Mutating an antibody Fv against a bacterial toxin

The target is a bacterial toxin with this sequence: MSPPAYRLTKAAEDDLARLYEWGIDHFGAEAADIYYDRMITRLESIAEEPMLWQSVDHIRPGYRRSVLKAHSIYYQIAAEHVLIVRILSRENPATSLPDAD

The starting Fv, numbered sequentially along each chain, is: VH: QVQLVQSGAEVKKPGASVKVSCKGSGYTFKFRPFHWVRQAPGQRLEWIGEIHPLIKYTKYNQKFKGRVTLTVDISASTAYMELSSLRSEDTAVYYCARAVFDPGSLPYLIWGQGTLVTVSS VL: DVVMTQSPLSLPVTPGEPASISCRSSQSLLFSEENTYLNWYLQKPGQSPQLLIYGVSNRESGVPDRFSGSGSGTDFTLKISRVEAEDVGVYYCMQQRYSPRTFGQGTKVEIK

Folding the sequences together gives this model.
Amino acid sequence: MSPPAYRLTKAAEDDLARLYEWGIDHFGAEAADIYYDRMITRLESIAEEPMLWQSVDHIRPGYRRSVLKAHSIYYQIAAEHVLIVRILSRENPATSLPDAD
Amino acid sequence: QVQLVQSGAEVKKPGASVKVSCKGSGYTFKFRPFHWVRQAPGQRLEWIGEIHPLIKYTKYNQKFKGRVTLTVDISASTAYMELSSLRSEDTAVYYCARAVFDPGSLPYLIWGQGTLVTVSS
Amino acid sequence: DVVMTQSPLSLPVTPGEPASISCRSSQSLLFSEENTYLNWYLQKPGQSPQLLIYGVSNRESGVPDRFSGSGSGTDFTLKISRVEAEDVGVYYCMQQRYSPRTFGQGTKVEIK
């Protein structure tokens, strides 16, 4: 039995719910389900290979970013897990990222 | 690795309700939808509905609209299906299932062991 | 609802012979150019369904290579190149492109 390889901040959970609700409103529930599933799958991939995606220290020290379609997934690698900090629209400025310290 | 363990068989009278539980595990319980499917004797599998724990979104097959309620208890890592106003035609094995997505693959379901619900007068 | 129609509904086979099961959907299951949401399940007697094929043609881990899936759009086929005794059970196709998700009637494969 292994602990989960990743965790989401409360803000990231809210981001995920928001993108799903937006998808329902604009594309319908089936398209929203598919995109949601792809997002969860990407989070699992990040946890498995956290060094695969780019470091974005130039934006905010201590962060990495994985891009999926219209969204950027910002995360940090902690000692025992990957922390998913935000899931933001790709046009959203990274100013809403908390300090990594 | 997610495993799904369902509650035991039930015998009910017509008009009653039944609530079947499906226990999963792990911190990631809330991130994936749960599905419910049933199979009456000699009949095809029927999808009942799905629930997304994190975003609290539920979708039902209209065949069961008004009689089925899907819920989750995230702290207990347990999904529930309640079916009301039972009739003999509701006698079936009820399965919970969870979507699993491998990177680069289409989704598929992992199934619980099933729960026999018998409705007899 | 998307109607899934299997043929045949009963398929007695002699061990070692091939078997072929057809599944037709009332609507295209193509989601994107590379993704079609059609799965095949086997339900052995007294067991829960088990996944054989996902995405039309991809075998689940541990499924013997005598099982193969093919098709596109609305027409799909599951083939067993050489039926073995352990292959008896009911085979279902399932679509998950549309809500509600729907299954075919099932094809009962049995040894004669």

All structures and outcomes here are computed predictions, and none comes from a binding experiment.

Problem: What happens on changing VH Phe31 to His in CDR-H1?

Solution: The calculation favors the mutation, and this design becomes the reference, the best so far. Phe lies against target Tyr6, Leu8 and Ile40. Of these, His touches only Tyr6, but it adds a hydrogen bond there and retains a backbone hydrogen bond to target Tyr36. A ring that can both pack and hydrogen-bond may suit this site.

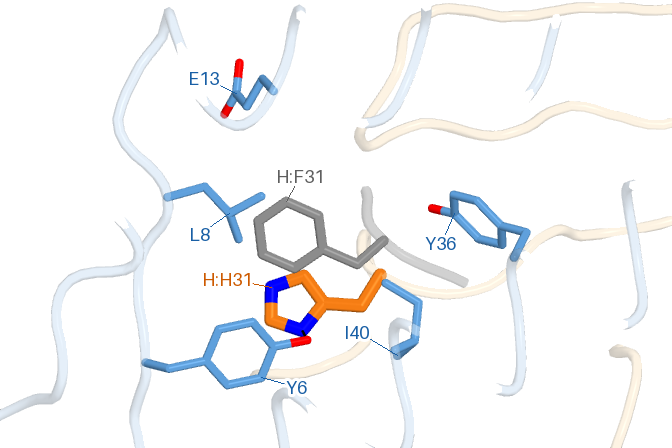
VH Phe31 to His, with the old side chain gray, the new one orange, and target Tyr6, Leu8, Tyr36 and Ile40 blue. Dashes in these pictures mark polar contacts in a single prediction; the description keeps to bonds found in a majority of the models.

Problem: How do VH Arg32 to Glu in CDR-H1 and VH Lys59 to Asp in CDR-H2 fare together?

Solution: The pair is strongly disfavored and is dropped. In the reference, VH Arg32 forms salt bridges with target Asp37 and Glu44 and also contacts Ile40 and Thr41, while VH Lys59 has no stable partner. The mutant cannot be placed reliably on the toxin. Repulsion from an acidic surface is a likely cause, though the two effects cannot be separated.

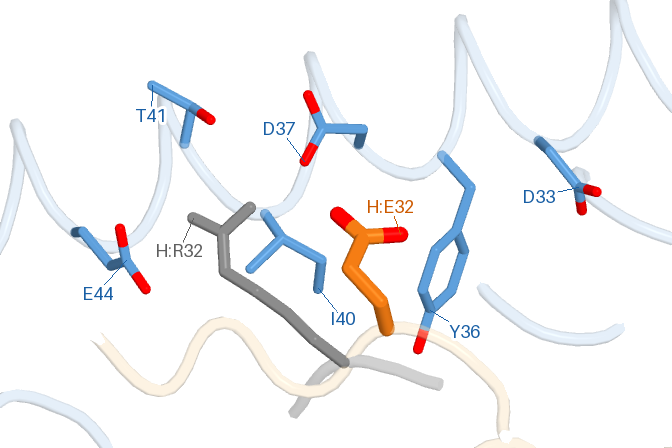
VH Arg32 to Glu, with target Asp37, Ile40, Thr41 and Glu44.

Problem: What does VH His52 to Arg do in CDR-H2?

Solution: It is favored and joins the reference. Like His, Arg rests against target Tyr20 and hydrogen-bonds to it, but it also reaches target Tyr36 and forms a salt bridge with Asp33. Its length and positive charge appear to match this mix of aromatic and acidic residues.

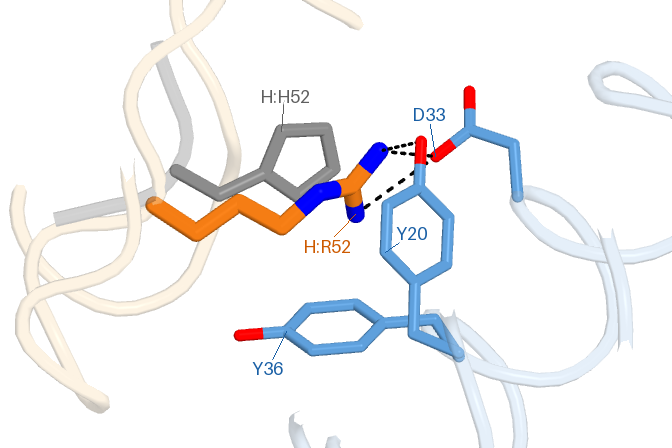
VH His52 to Arg, with target Tyr20, Asp33 and Tyr36.

Problem: In the same loop, what follows from VH Leu54 to Phe?

Solution: The calculation strongly disfavors it, so Leu stays. Leu nestles against target Tyr6 and Leu8, whereas Phe yields no dependable model of the complex. The rigid ring may be too bulky, but there are no new contacts to check this against.

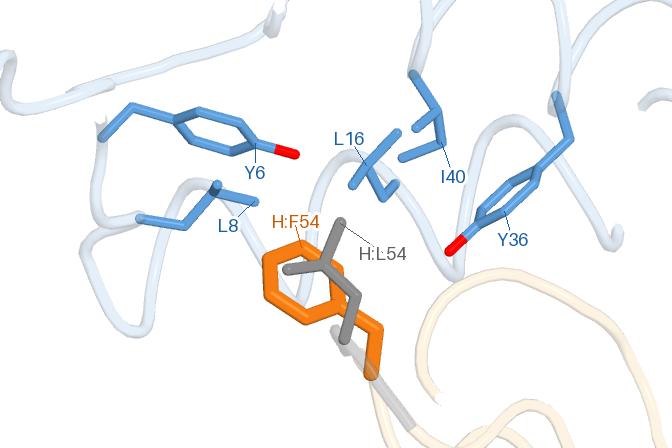
VH Leu54 to Phe, with target Tyr6, Leu8 and Leu16.

Problem: What is the effect of VL Tyr54 to Phe in the framework?

Solution: The result is essentially neutral, and Tyr is kept. Neither residue makes lasting contact with the toxin, which may be why the hydroxyl matters little.

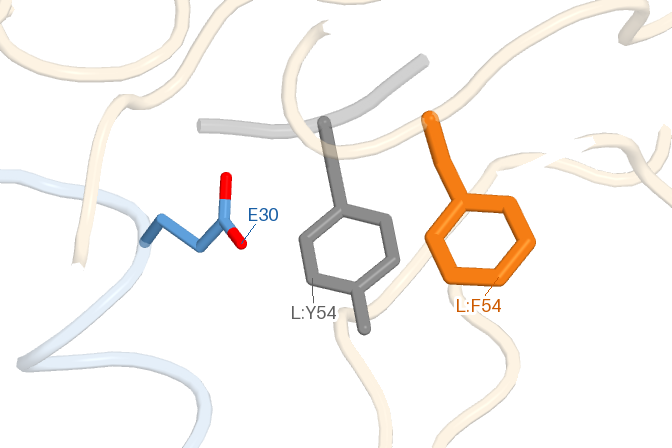
VL Tyr54 to Phe, with target Glu30.

Problem: How does VL Phe31 to Leu in CDR-L1 compare with the reference?

Solution: The calculation has no clear preference, and the reference stands. Phe touches target His26 and Phe27, while the smaller Leu reaches only Phe27. The contact with target His26 seems dispensable.

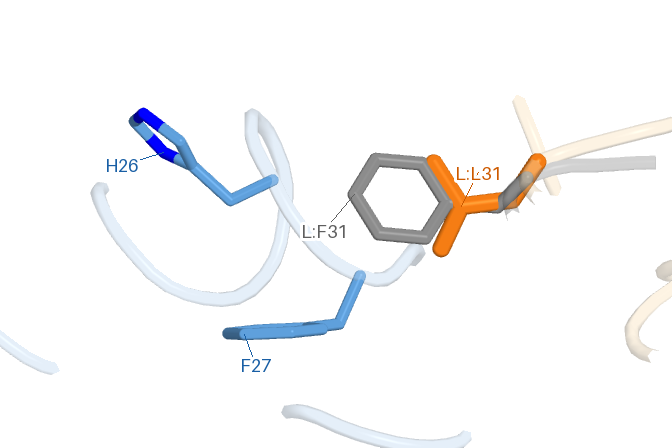
VL Phe31 to Leu, with target His26 and Phe27.

Problem: What if VH His31 to Arg in CDR-H1 is combined with VH Tyr57 to Phe in CDR-H2?

Solution: This trial is heavily disfavored, and neither mutation is kept. Arg gives up the packing of His against target Tyr6 and forms salt bridges with target Asp37 and Glu44. Phe stays against target Tyr20 and Glu21 but loses the hydrogen bond to Glu21. Either mutation could be responsible, and new salt bridges evidently do not guarantee a gain.

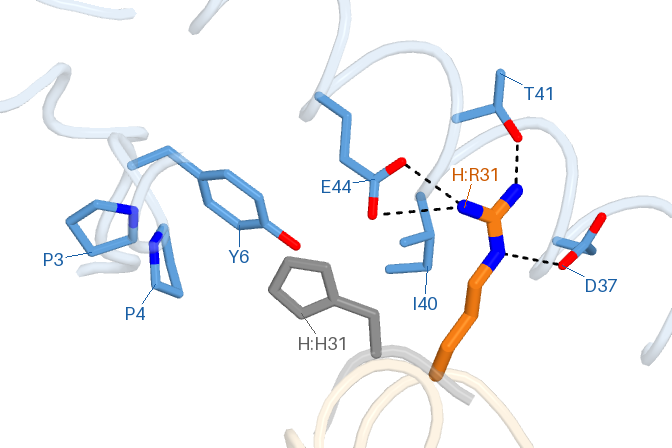
VH His31 to Arg, with target Tyr6, Asp37, Ile40, Thr41 and Glu44.

Problem: What comes of VH Leu54 to Tyr in CDR-H2?

Solution: Tyr is disfavored by a wide margin and is discarded. It keeps the contact with target Leu8 but loses Tyr6, the Fv shifts, and VH His31 loses a hydrogen bond to target Glu44. Together with the Phe trial, this suggests that the site accommodates a branched aliphatic side chain more easily than an aromatic ring.

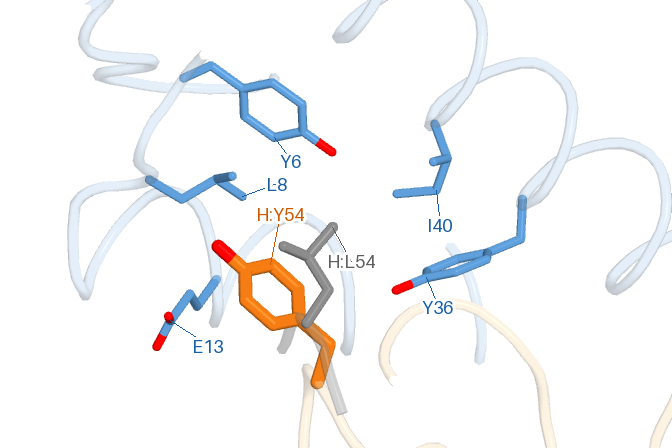
VH Leu54 to Tyr, with target Tyr6, Leu8 and Glu13.

Problem: How does the design respond to VH Arg52 to Ser in CDR-H2?

Solution: The calculation disfavors Ser, and Arg remains. The short side chain only grazes target Tyr20 and Tyr36, losing both the hydrogen bond to Tyr20 and the salt bridge with Asp33. This supports the idea that reach and charge count here.

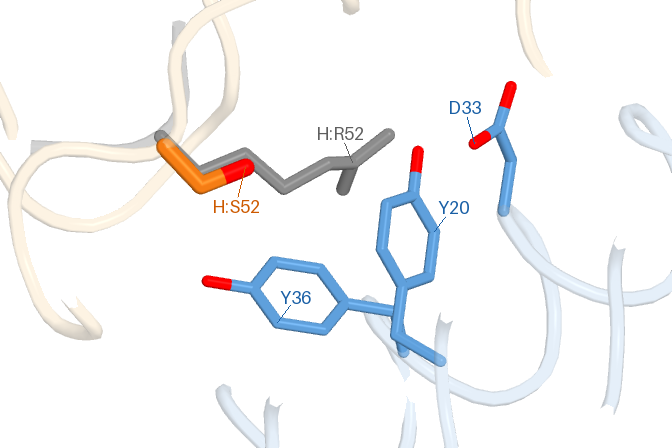
VH Arg52 to Ser, with target Tyr20, Asp33 and Tyr36.

Problem: What does VH Tyr57 to Phe do on its own?

Solution: It is strongly disfavored, so Tyr is retained. Phe adds target Ala17 and Ile24 to the packing on Tyr20 and Glu21, but cannot hydrogen-bond to Glu21. Neighboring VH Lys56 also loses its salt bridge with target Glu13, so the hydroxyl may help position the loop. This mutation could account for the earlier result with VH His31 to Arg, whose own effect remains unknown.

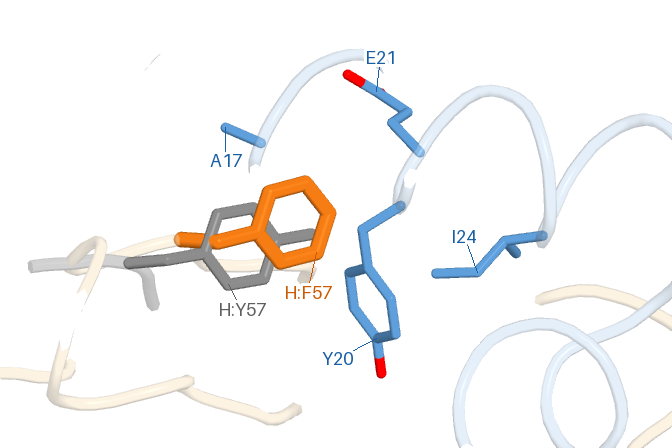
VH Tyr57 to Phe, with target Ala17, Tyr20, Glu21 and Ile24.

Problem: What happens with the charge reversal VL Arg97 to Asp in CDR-L3?

Solution: It is neither favored nor disfavored, and the reference is unchanged. Arg only brushes target Ile24, Asp25, Gly28 and Ala29, and Asp is similarly marginal at target Glu30. The Fv shifts, with gains and losses in CDR-H1 that may offset each other.

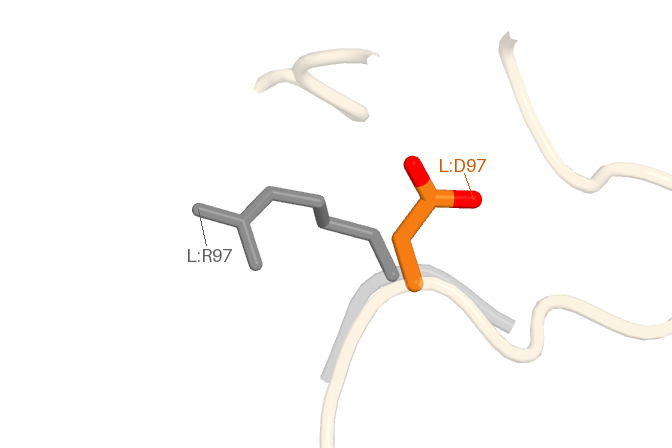
VL Arg97 to Asp, with the old binder superimposed on the new pose.

Problem: What does VH Leu106 to Val do in CDR-H3?

Solution: Val is favored by the calculation and is carried forward. Neither side chain holds a contact with the toxin, so the effect is probably indirect. The Fv settles differently: VH Tyr27 meets target Ala5, VH Lys30 pairs with target Glu13, and VH Arg32 trades its salt bridge with target Asp37 for a hydrogen bond to that residue's backbone. VH His31 lets go of target Ile40 and Glu44. These exchanges do not clearly explain the gain.

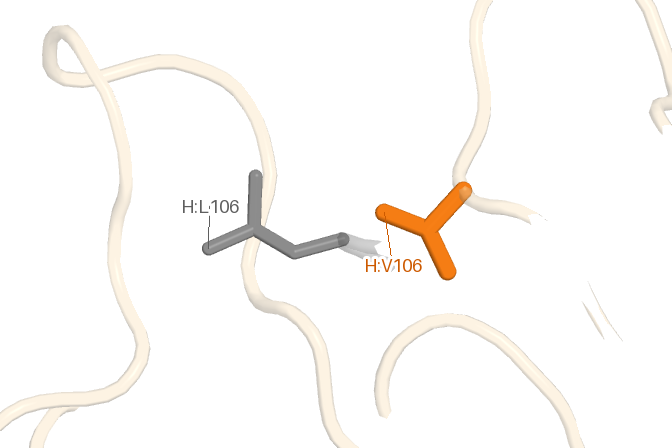
A close-up of VH Leu106 to Val.

Problem: Also in CDR-H3, how do VH Pro103 to Thr and VH Gly104 to Asn fare together?

Solution: The calculation favors the pair, and both enter the reference. Thr touches target Thr41 more lightly than Pro does, and neither Gly nor Asn steadily engages the toxin. Nearby VH Ser105, however, now packs against target Arg38 and hydrogen-bonds to Thr41 and the backbone of Asp37. An altered loop shape may bring it into place, though neither mutation can be credited alone.

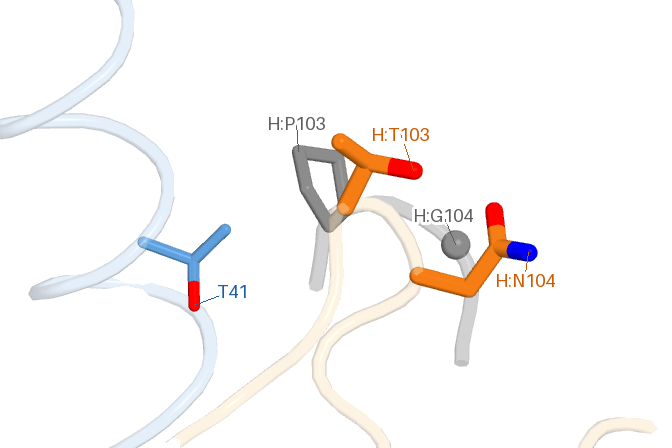
VH Pro103 to Thr and VH Gly104 to Asn, with target Thr41.

Problem: What is the outcome of VH Ile55 to Phe in CDR-H2?

Solution: Phe is disfavored, and Ile stays. Both sit against target Leu16, Ala17, Tyr20 and Tyr36, so the ring finds no new partner. Meanwhile VH Arg52 loses its packing with target Tyr36, and VH Leu54 with target Leu8, which suggests that the extra bulk displaces its neighbors.

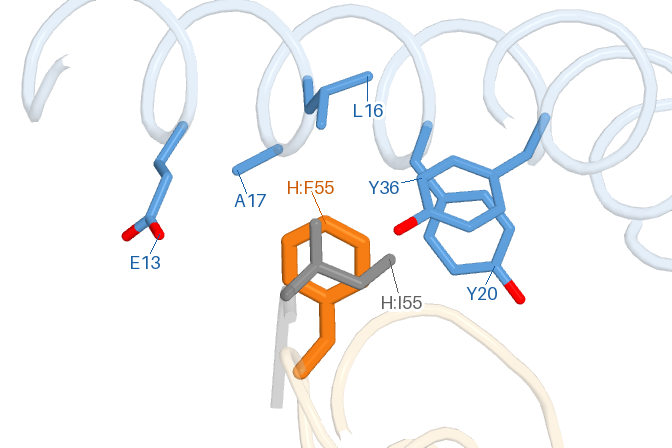
VH Ile55 to Phe, with target Leu16, Ala17, Tyr20 and Tyr36.

Problem: What results from VL Gln96 to Met in CDR-L3?

Solution: The calculation is about indifferent, and Gln is kept. Neither residue touches the toxin consistently, so a more hydrophobic side chain seems to have little to gain.

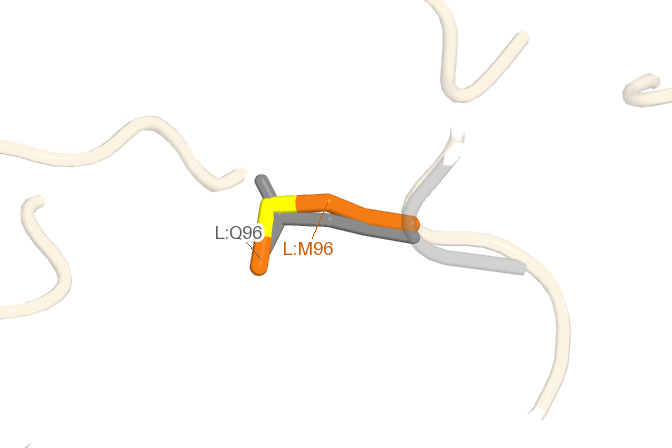
A close-up of VL Gln96 to Met.

The best design carries Phe31 to His, His52 to Arg, Pro103 to Thr, Gly104 to Asn and Leu106 to Val, all in VH. The calculation strongly favors it over the start and predicts its interface with confidence.

Its sequence is: VH: QVQLVQSGAEVKKPGASVKVSCKGSGYTFKHRPFHWVRQAPGQRLEWIGEIRPLIKYTKYNQKFKGRVTLTVDISASTAYMELSSLRSEDTAVYYCARAVFDTNSVPYLIWGQGTLVTVSS VL: DVVMTQSPLSLPVTPGEPASISCRSSQSLLFSEENTYLNWYLQKPGQSPQLLIYGVSNRESGVPDRFSGSGSGTDFTLKISRVEAEDVGVYYCMQQRYSPRTFGQGTKVEIK

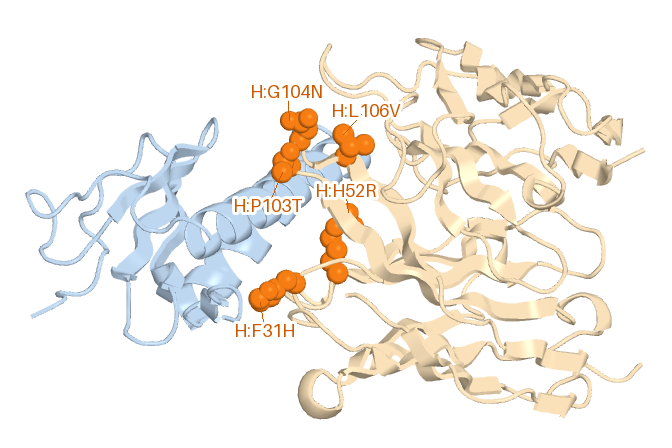
The final complex, with the target pale blue, the binder pale orange and the mutated side chains as orange spheres.

Against this toxin, the predictions favor positive side chains facing the acidic helical surface. In the final model, VH Arg52 pairs with target Asp33 and Asp37, VH Arg32 with target Glu44, and VH Lys30 with target Glu13, while VH Lys59 and VL Arg101 also meet target Asp33. Of these binder positions, only VH 52 is tested alone, and there Arg is preferred to His and Ser.

They also favor a polar ring at VH 31 against target Tyr6, aliphatic side chains at VH 54 and 55 against the patch around target Leu8, Leu16 and Tyr20, and Tyr at VH 57, although its hydrogen bond to target Glu21 is absent from the final model. In CDR-H3, they prefer VH Val106 and the pair Thr103 and Asn104, with VH Ser105 hydrogen-bonding to the target helix.

The changes to avoid, by these predictions, are aromatic bulk at VH 54 or 55, loss of the hydroxyl at VH 57, a short side chain at VH 52, and acidic residues at VH 32 and 59 together.